The target was a DUF1508 domain-containing protein from Agromyces.

Target sequence: MHTPPRVAFSLFRDADDPMLLAWGRFRSLLESPRADVADSDRNVMPPTAPAPAERTVWRLFASNNREVARGALVYTSFRAARDHVVALKARTAELEMHVVRGPVSGAYGWILALDERTSATCARWYPSSACAESATSALALLRNAVVADDWRWTPRVTRRGAPERATWG

Starting minibinder sequence: EESSEEIFEKLLKKFEKRLKEEYGIDVESMSPETLSKLIDIVKSFAEEFSPDEIGENPDWLFDYLVYIILR

Co-folded model of the target and the binder:
Amino acid sequence: MHTPPRVAFSLFRDADDPMLLAWGRFRSLLESPRADVADSDRNVMPPTAPAPAERTVWRLFASNNREVARGALVYTSFRAARDHVVALKARTAELEMHVVRGPVSGAYGWILALDERTSATCARWYPSSACAESATSALALLRNAVVADDWRWTPRVTRRGAPERATWG
Amino acid sequence: EESSEEIFEKLLKKFEKRLKEEYGIDVESMSPETLSKLIDIVKSFAEEFSPDEIGENPDWLFDYLVYIILR
Repeated sequence: MHTPPRVAFSLFRDADDPMLLAWGRFRSLLESPRADVADSDRNVMPPTAPAPAERTVWRLFASNNREVARGALVYTSFRAARDHVVALKARTAELEMHVVRGPVSGAYGWILALDERTSATCARWYPSSACAESATSALALLRNAVVADDWRWTPRVTRRGAPERATWG
Repeated sequence: EESSEEIFEKLLKKFEKRLKEEYGIDVESMSPETLSKLIDIVKSFAEEFSPDEIGENPDWLFDYLVYIILR
């Protein structure tokens, strides 16, 4: 019939991984200046860590393989990420949903907080009429998700595919 | 199996829609420089990633696109 929802884990290759930087940009928009109050504790893990680290995030996929939620943190290891997901699954009834204004008028996202700490976020922006429903759906999917026992590298993007100098196209 | 040209067209169409809906960005109103970046990035994705890799990671590829063009 349908495959169950699943949580998958991805490792960033290093602190300069373009996918980590892009993830961080999206994540930072959910801490948004819209409230004019900085949420200083919701950040991408600083790239200043000198120790070898398995910079890990998790993603929640619906049965049709659409990404419906993301972990709010960059963990220092796959095990740390997985243990946190297992703990969140056990406490889904305690997660609190908060709708957040997105980057433009009419765009909204959401976060899920546990013990006043953001634990998960939306994976895209929604119109206001769909935002809360998408969060409610993601909670149900997380509760029923199969949590992966392994991880995969993020997609490789060459530095040439990211023309920071924007000279040739 | 899809060619990189077919992958490019599918991604470009999908990303144009998302840029408009999620960020209010109209591709037709982009400067030539920004449009060139968008096209180059989507070409790079279509050449570098298999259809399966793209299917598993479309949101992160889009995040990367947004990260670059809105820098």

All structures and binding outcomes described here were computed rather than measured.

## Candidate 1: R18Y, E22D, R71G

Predicted binding of the R18Y, E22D, R71G variant was far weaker than that of its parent, the starting design. In the parent's first helix, E22 formed a salt bridge with target R124 and a hydrogen bond to the backbone of target W125, while binder R18 lay against the same arginine. Binder R71 met target E164. The candidate could not be placed reliably, but the shorter aspartate may have fallen short of E22's partners.

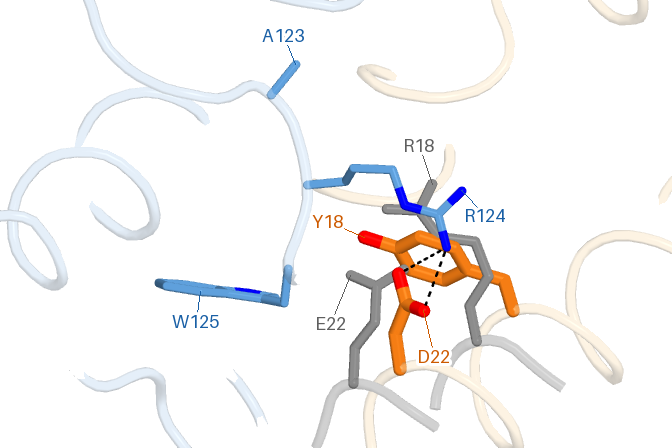
E22D and R18Y near target R124 and W125, with old side chains in gray, new ones in orange and target residues in blue. These views use one predicted model apiece and draw its polar contacts as dashes; the description keeps to bonds found in a majority of the models.

## Candidate 2: E48R, L61V

The E48R, L61V variant was predicted to gain affinity and became the parent. In helix 2, binder E48 had grazed target T158, whereas R48 grazed R156 and V157. In helix 3, L61V removed a faint contact with target M19. Binder F45 also gained contact with target P155, which may have helped, though these small changes did not clearly explain the gain.

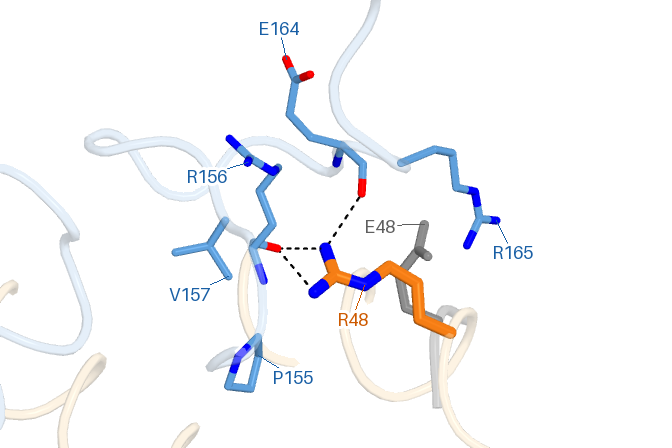
E48R near target P155, R156 and V157, with the old binder overlaid on the new pose.

## Candidate 3: N57H, D63E, Y64I

With N57H, D63E and Y64I in helix 3, the binder fell far below the parent in predicted binding. H57 reached target P155, and E63 kept the salt bridge to target R70. I64 still touched target P18 and M19 but lost the tyrosine's contact with V157 and its hydrogen bond to the T158 backbone. The pose shifted, and binder E22, F45 and W60 lost contacts too, suggesting that the disturbance spread.

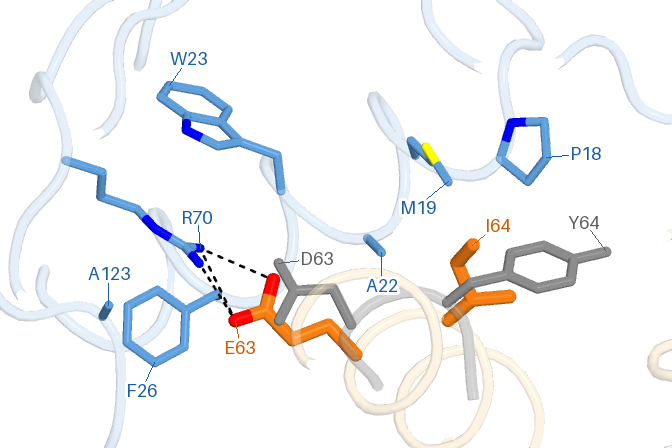
Y64I and D63E near target P18, M19 and R70.

## Candidate 4: R18G, R48Q, E56A

For R18G, R48Q and E56A, modelled binding was far weaker than the parent's. Q48 settled against target T158, and binder position 56 remained only lightly engaged. G18 lost contact with target R124, and binder E22 no longer nestled against that residue. Binder F45 and W60 also lost touch with target P155 and W23, respectively. Glycine may have loosened helix 1, although it was not tested alone.

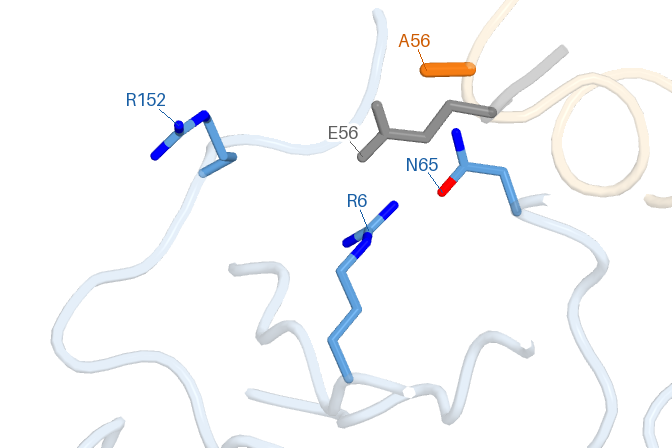
E56A near target R6, N65 and R152.

## Candidate 5: Y23W, Y67G

The Y23W, Y67G variant was expected to lose a great deal of affinity. Binder Y23, in helix 1, had rested against target P103 and W125 and hydrogen-bonded to the latter. In a shifted pose, the bulkier tryptophan met target R25, F26 and L29 instead. In helix 3, Y67 had covered target L21, A22 and R25, but glycine only skimmed P18 and A22. Both tyrosines plausibly helped seat the binder.

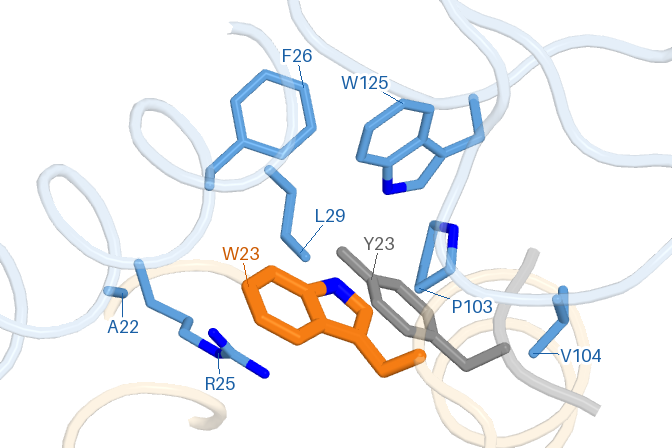
Y23W among target R25, F26, L29, P103 and W125.

## Candidate 6: E22M, R48K, W60D

With E22M, R48K and W60D in place, the binder was predicted to underperform the parent badly, and no dependable complex emerged. The parent's W60, in helix 3, filled a largely nonpolar site that included target F12, M19, W23, V57 and P155. A small, charged aspartate was probably a poor fit there. Methionine also could not replace E22's salt bridge, while R48K kept the charge at a marginal contact.

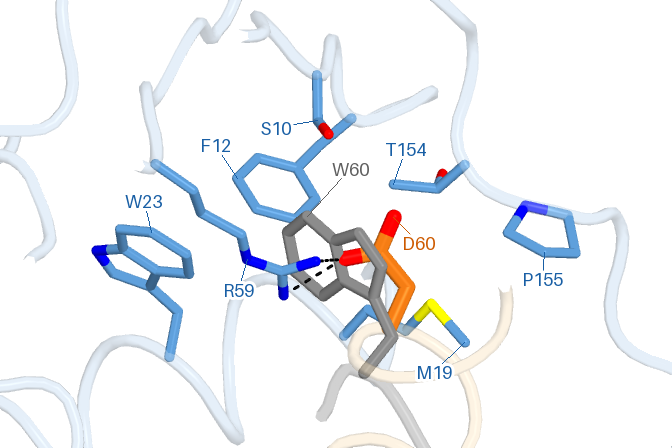
W60D amid target F12, M19, W23, R59 and P155.

## Candidate 7: I41E, D59K, Y64K

Computed binding for I41E, D59K and Y64K was far weaker than the parent's, and the pose was uncertain. Binder D59 had sat near the like-charged target E67, so lysine looked reasonable there. However, Y64K put a charge where a ring had met nonpolar target P18, M19 and V157. Binder I41 had no steady target contact, so any harm from that edit may have come through the binder's fold.

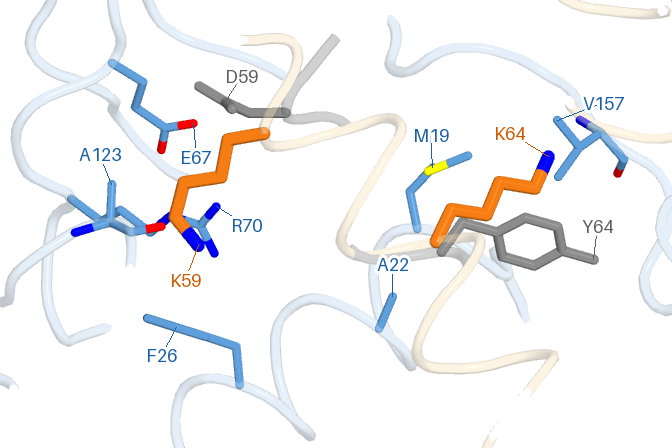
Y64K and D59K near target M19, E67 and V157, with the variant overlaid on the parent's pose.

## Candidate 8: Y23E, F45L, I68V

The Y23E, F45L, I68V variant was predicted to lose affinity. E23 retained a hydrogen bond to target W125 and added a salt bridge to R25, but gave up the ring's packing against P103 and W125. L45 lost target P155 and V157, while binder position 68 made no lasting contact either way. The pose shifted, and the new charge pair apparently did not repay the lost packing.

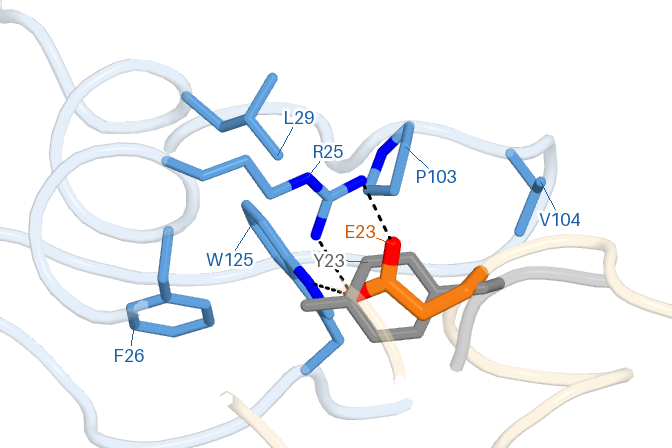
Y23E near target R25, P103 and W125.

## Candidate 9: E22N, K37A, Y64F

Carrying E22N, K37A and Y64F, the binder trailed far behind the parent in predicted binding and had no trustworthy placement. Binder K37 had only brushed target R160, making the other edits likelier causes. Asparagine lacked the charge that paired E22 with target R124, and phenylalanine lacked the hydroxyl that presumably linked Y64 to the backbone of target T158.

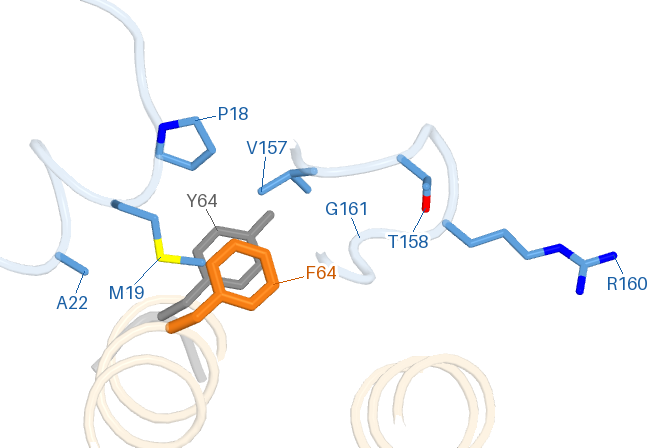
Y64F near target P18, M19, V157 and T158.

## Candidate 10: Y23F, D63E

Binding of the Y23F, D63E variant was modelled as far weaker than the parent's, with its position unresolved. Both edits were chemically mild. One removed the hydroxyl from the tyrosine that hydrogen-bonded to target W125, and the other lengthened the acid paired with target R70. The result suggested that at least one of these sites needed precise polar geometry.

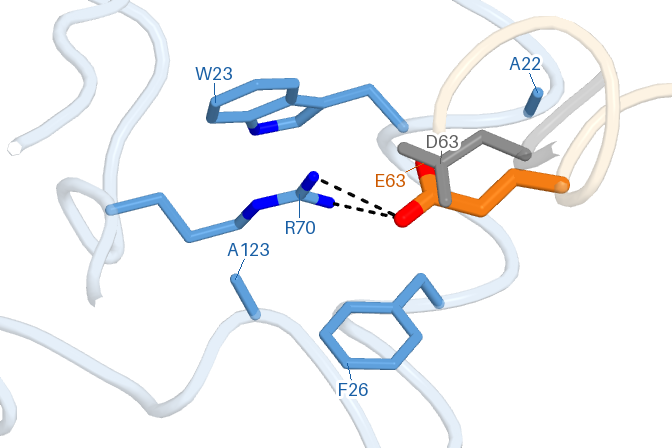
D63E near target A22, F26 and R70.

## Candidate 11: E22S, I41Q, R48E

The E22S, I41Q, R48E variant was expected to shed much of its affinity, and its contacts could not be read reliably. Short, neutral serine could not reproduce the salt bridge to target R124. I41Q made a nonpolar position in helix 2 polar, and R48E undid an edit from candidate 2, so each could have contributed.

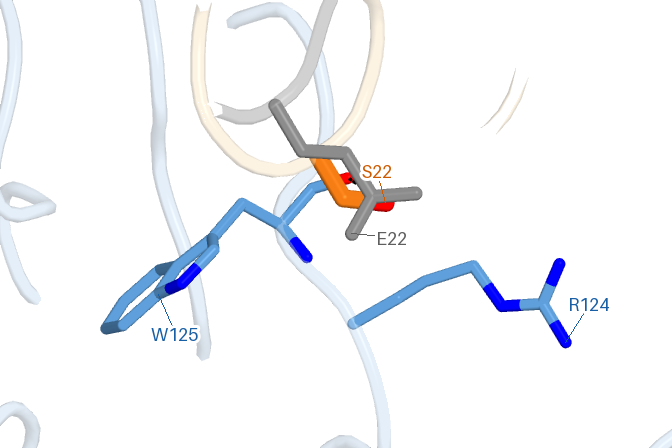
E22S beside target R124 and W125.

## Candidate 12: R18H, E22F, R71V

With R18H, E22F and R71V, the binder greatly underperformed the parent in the predictions and found no convincing pose. Rings replaced both flexible, charged side chains that had met target R124, eliminating the acid that paired with it. That seemed a likelier cost than losing binder R71's glancing contact with target R25.

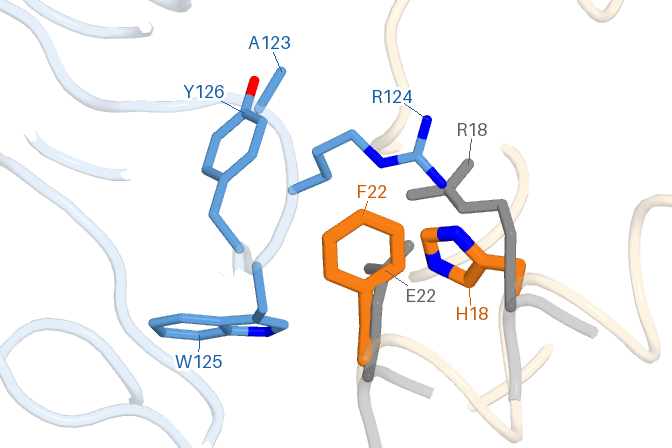
E22F and R18H near target R124 and W125, with the variant overlaid on the parent's pose.

## Candidate 13: E47W, E56R, L70E

For E47W, E56R and L70E, predicted binding was weaker than the parent's. W47, in helix 2, gave up a salt bridge to target R165 and made no steady contact in return. In helix 3, R56 brought positive charge near target R152, and E70 exchanged leucine's packing against target R25 for a hydrogen bond from its own backbone. Removing acids near target arginines probably worsened the charge match.

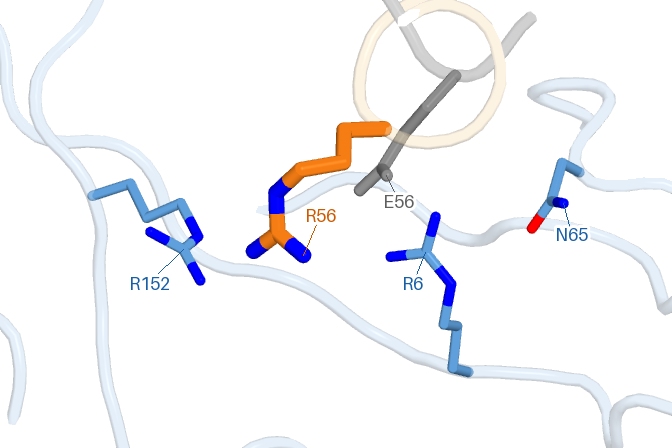
E56R near target R6, N65 and R152.

## Candidate 14: E22V, D40T, F45A

The E22V, D40T, F45A variant was computed to lose affinity sharply, leaving no clear binding mode. Valine could not form E22's salt bridge with target R124, and alanine removed the ring that had lain against target P155 and V157. Binder D40 had no regular target partner, so contacts said little about that edit.

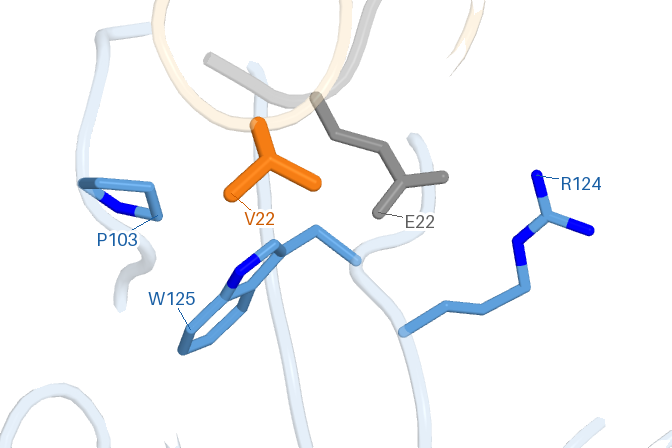
E22V near target P103, R124 and W125, with the variant overlaid on the parent's pose.

## Candidate 15: E22K, Y64I, Y67D

With E22K, Y64I and Y67D in place, the binder fell far short of the parent's predicted binding, and its placement was doubtful. Lysine reversed the charge facing target R124. The other edits stripped away the rings that had covered the target helix from P18 to R25. Repulsion and lost packing were both plausible causes.

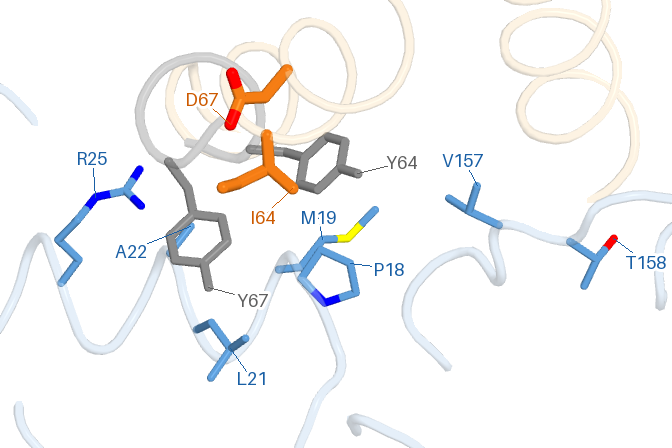
Y64I and Y67D near target P18, M19, L21, A22 and R25.

## Candidate 16: S44R, P58E, V61L

Predicted binding of the S44R, P58E, V61L variant was far stronger than that of the parent, still candidate 2, and all three edits were carried forward. In helix 2, S44 had touched target P163, whereas the longer R44 hydrogen-bonded to the backbone of target V157. E58, like the proline before it, made no steady target contact. The restored L61 lightly touched target M19 and V157.

Elsewhere, binder Y23 gained target L29, and binder N57 met target P155 and hydrogen-bonded to R59. Binder E22 lost its packing against target R124 and its bond to the W125 backbone, and binder F45 lost target P155. Replacing proline may have let helix 3 settle better, but no edit could be credited alone.

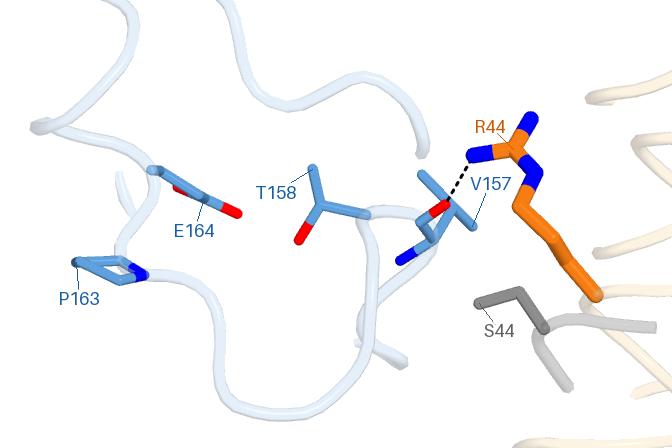
S44R near target V157, T158 and P163.

## Candidate 17: F45M, G55H, D59N

The F45M, G55H, D59N variant was predicted to gain affinity over candidate 16, and its edits were kept. Flexible M45 fitted against target V157, which the parent's F45 had only grazed. In helix 3, G55 had scarcely reached target N65, but H55 lay against N65 and R66 and hydrogen-bonded to R66 and the N64 backbone.

Binder D59 had touched target R124 and sat close to the negative E67. Neutral N59 instead touched target A123 and hydrogen-bonded to the E67 backbone, probably easing repulsion. Nearby, binder E58 gained a salt bridge to target R66, and binder E56 traded a backbone hydrogen bond to target R59 for a bond to N65. The edits' separate shares remained unknown.

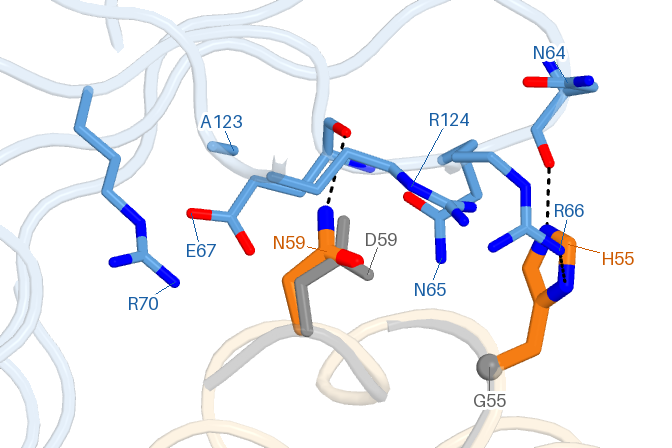
D59N and G55H near target N64, N65, R66, E67 and A123.

## What the predictions favored

Candidate 17 was the best design overall, with far stronger predicted binding than the start. It carried S44R, F45M, E48R, G55H, P58E and D59N.

Final sequence: EESSEEIFEKLLKKFEKRLKEEYGIDVESMSPETLSKLIDIVKRMAERFSPDEIHENENWLFDYLVYIILR

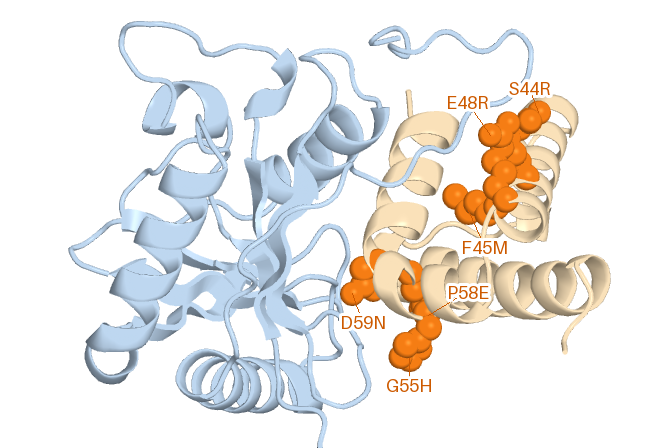
The whole final complex, with the target in pale blue, the binder in pale orange and side chains that differ from the start as orange spheres.

The predictions favored an aromatic core on the binder: W60 in the site around target F12, M19 and W23, Y64 and Y67 along the target helix from P18 to R25, and Y23 against target L29, P103 and W125. Binder M45 and F49 added nonpolar contact with target V157.

Around that core, they favored acids facing target arginines, pairing binder E22 with R124, E56 with R6, E58 with R66 and D63 with R70. Hydrogen-bonding side chains suited the remaining sites, with binder H55 and N59 along the target loop from N64 to E67 and binder N57 beside target R59.

Because edits always came in groups, the cautions were inferences. The predictions argued against shrinking or charging the core aromatics, removing the hydroxyl of binder Y23 or Y64, lengthening D63, or placing a positive charge at position 56. Every candidate that replaced binder E22 was predicted to bind far more weakly, making that glutamate a strong choice to keep.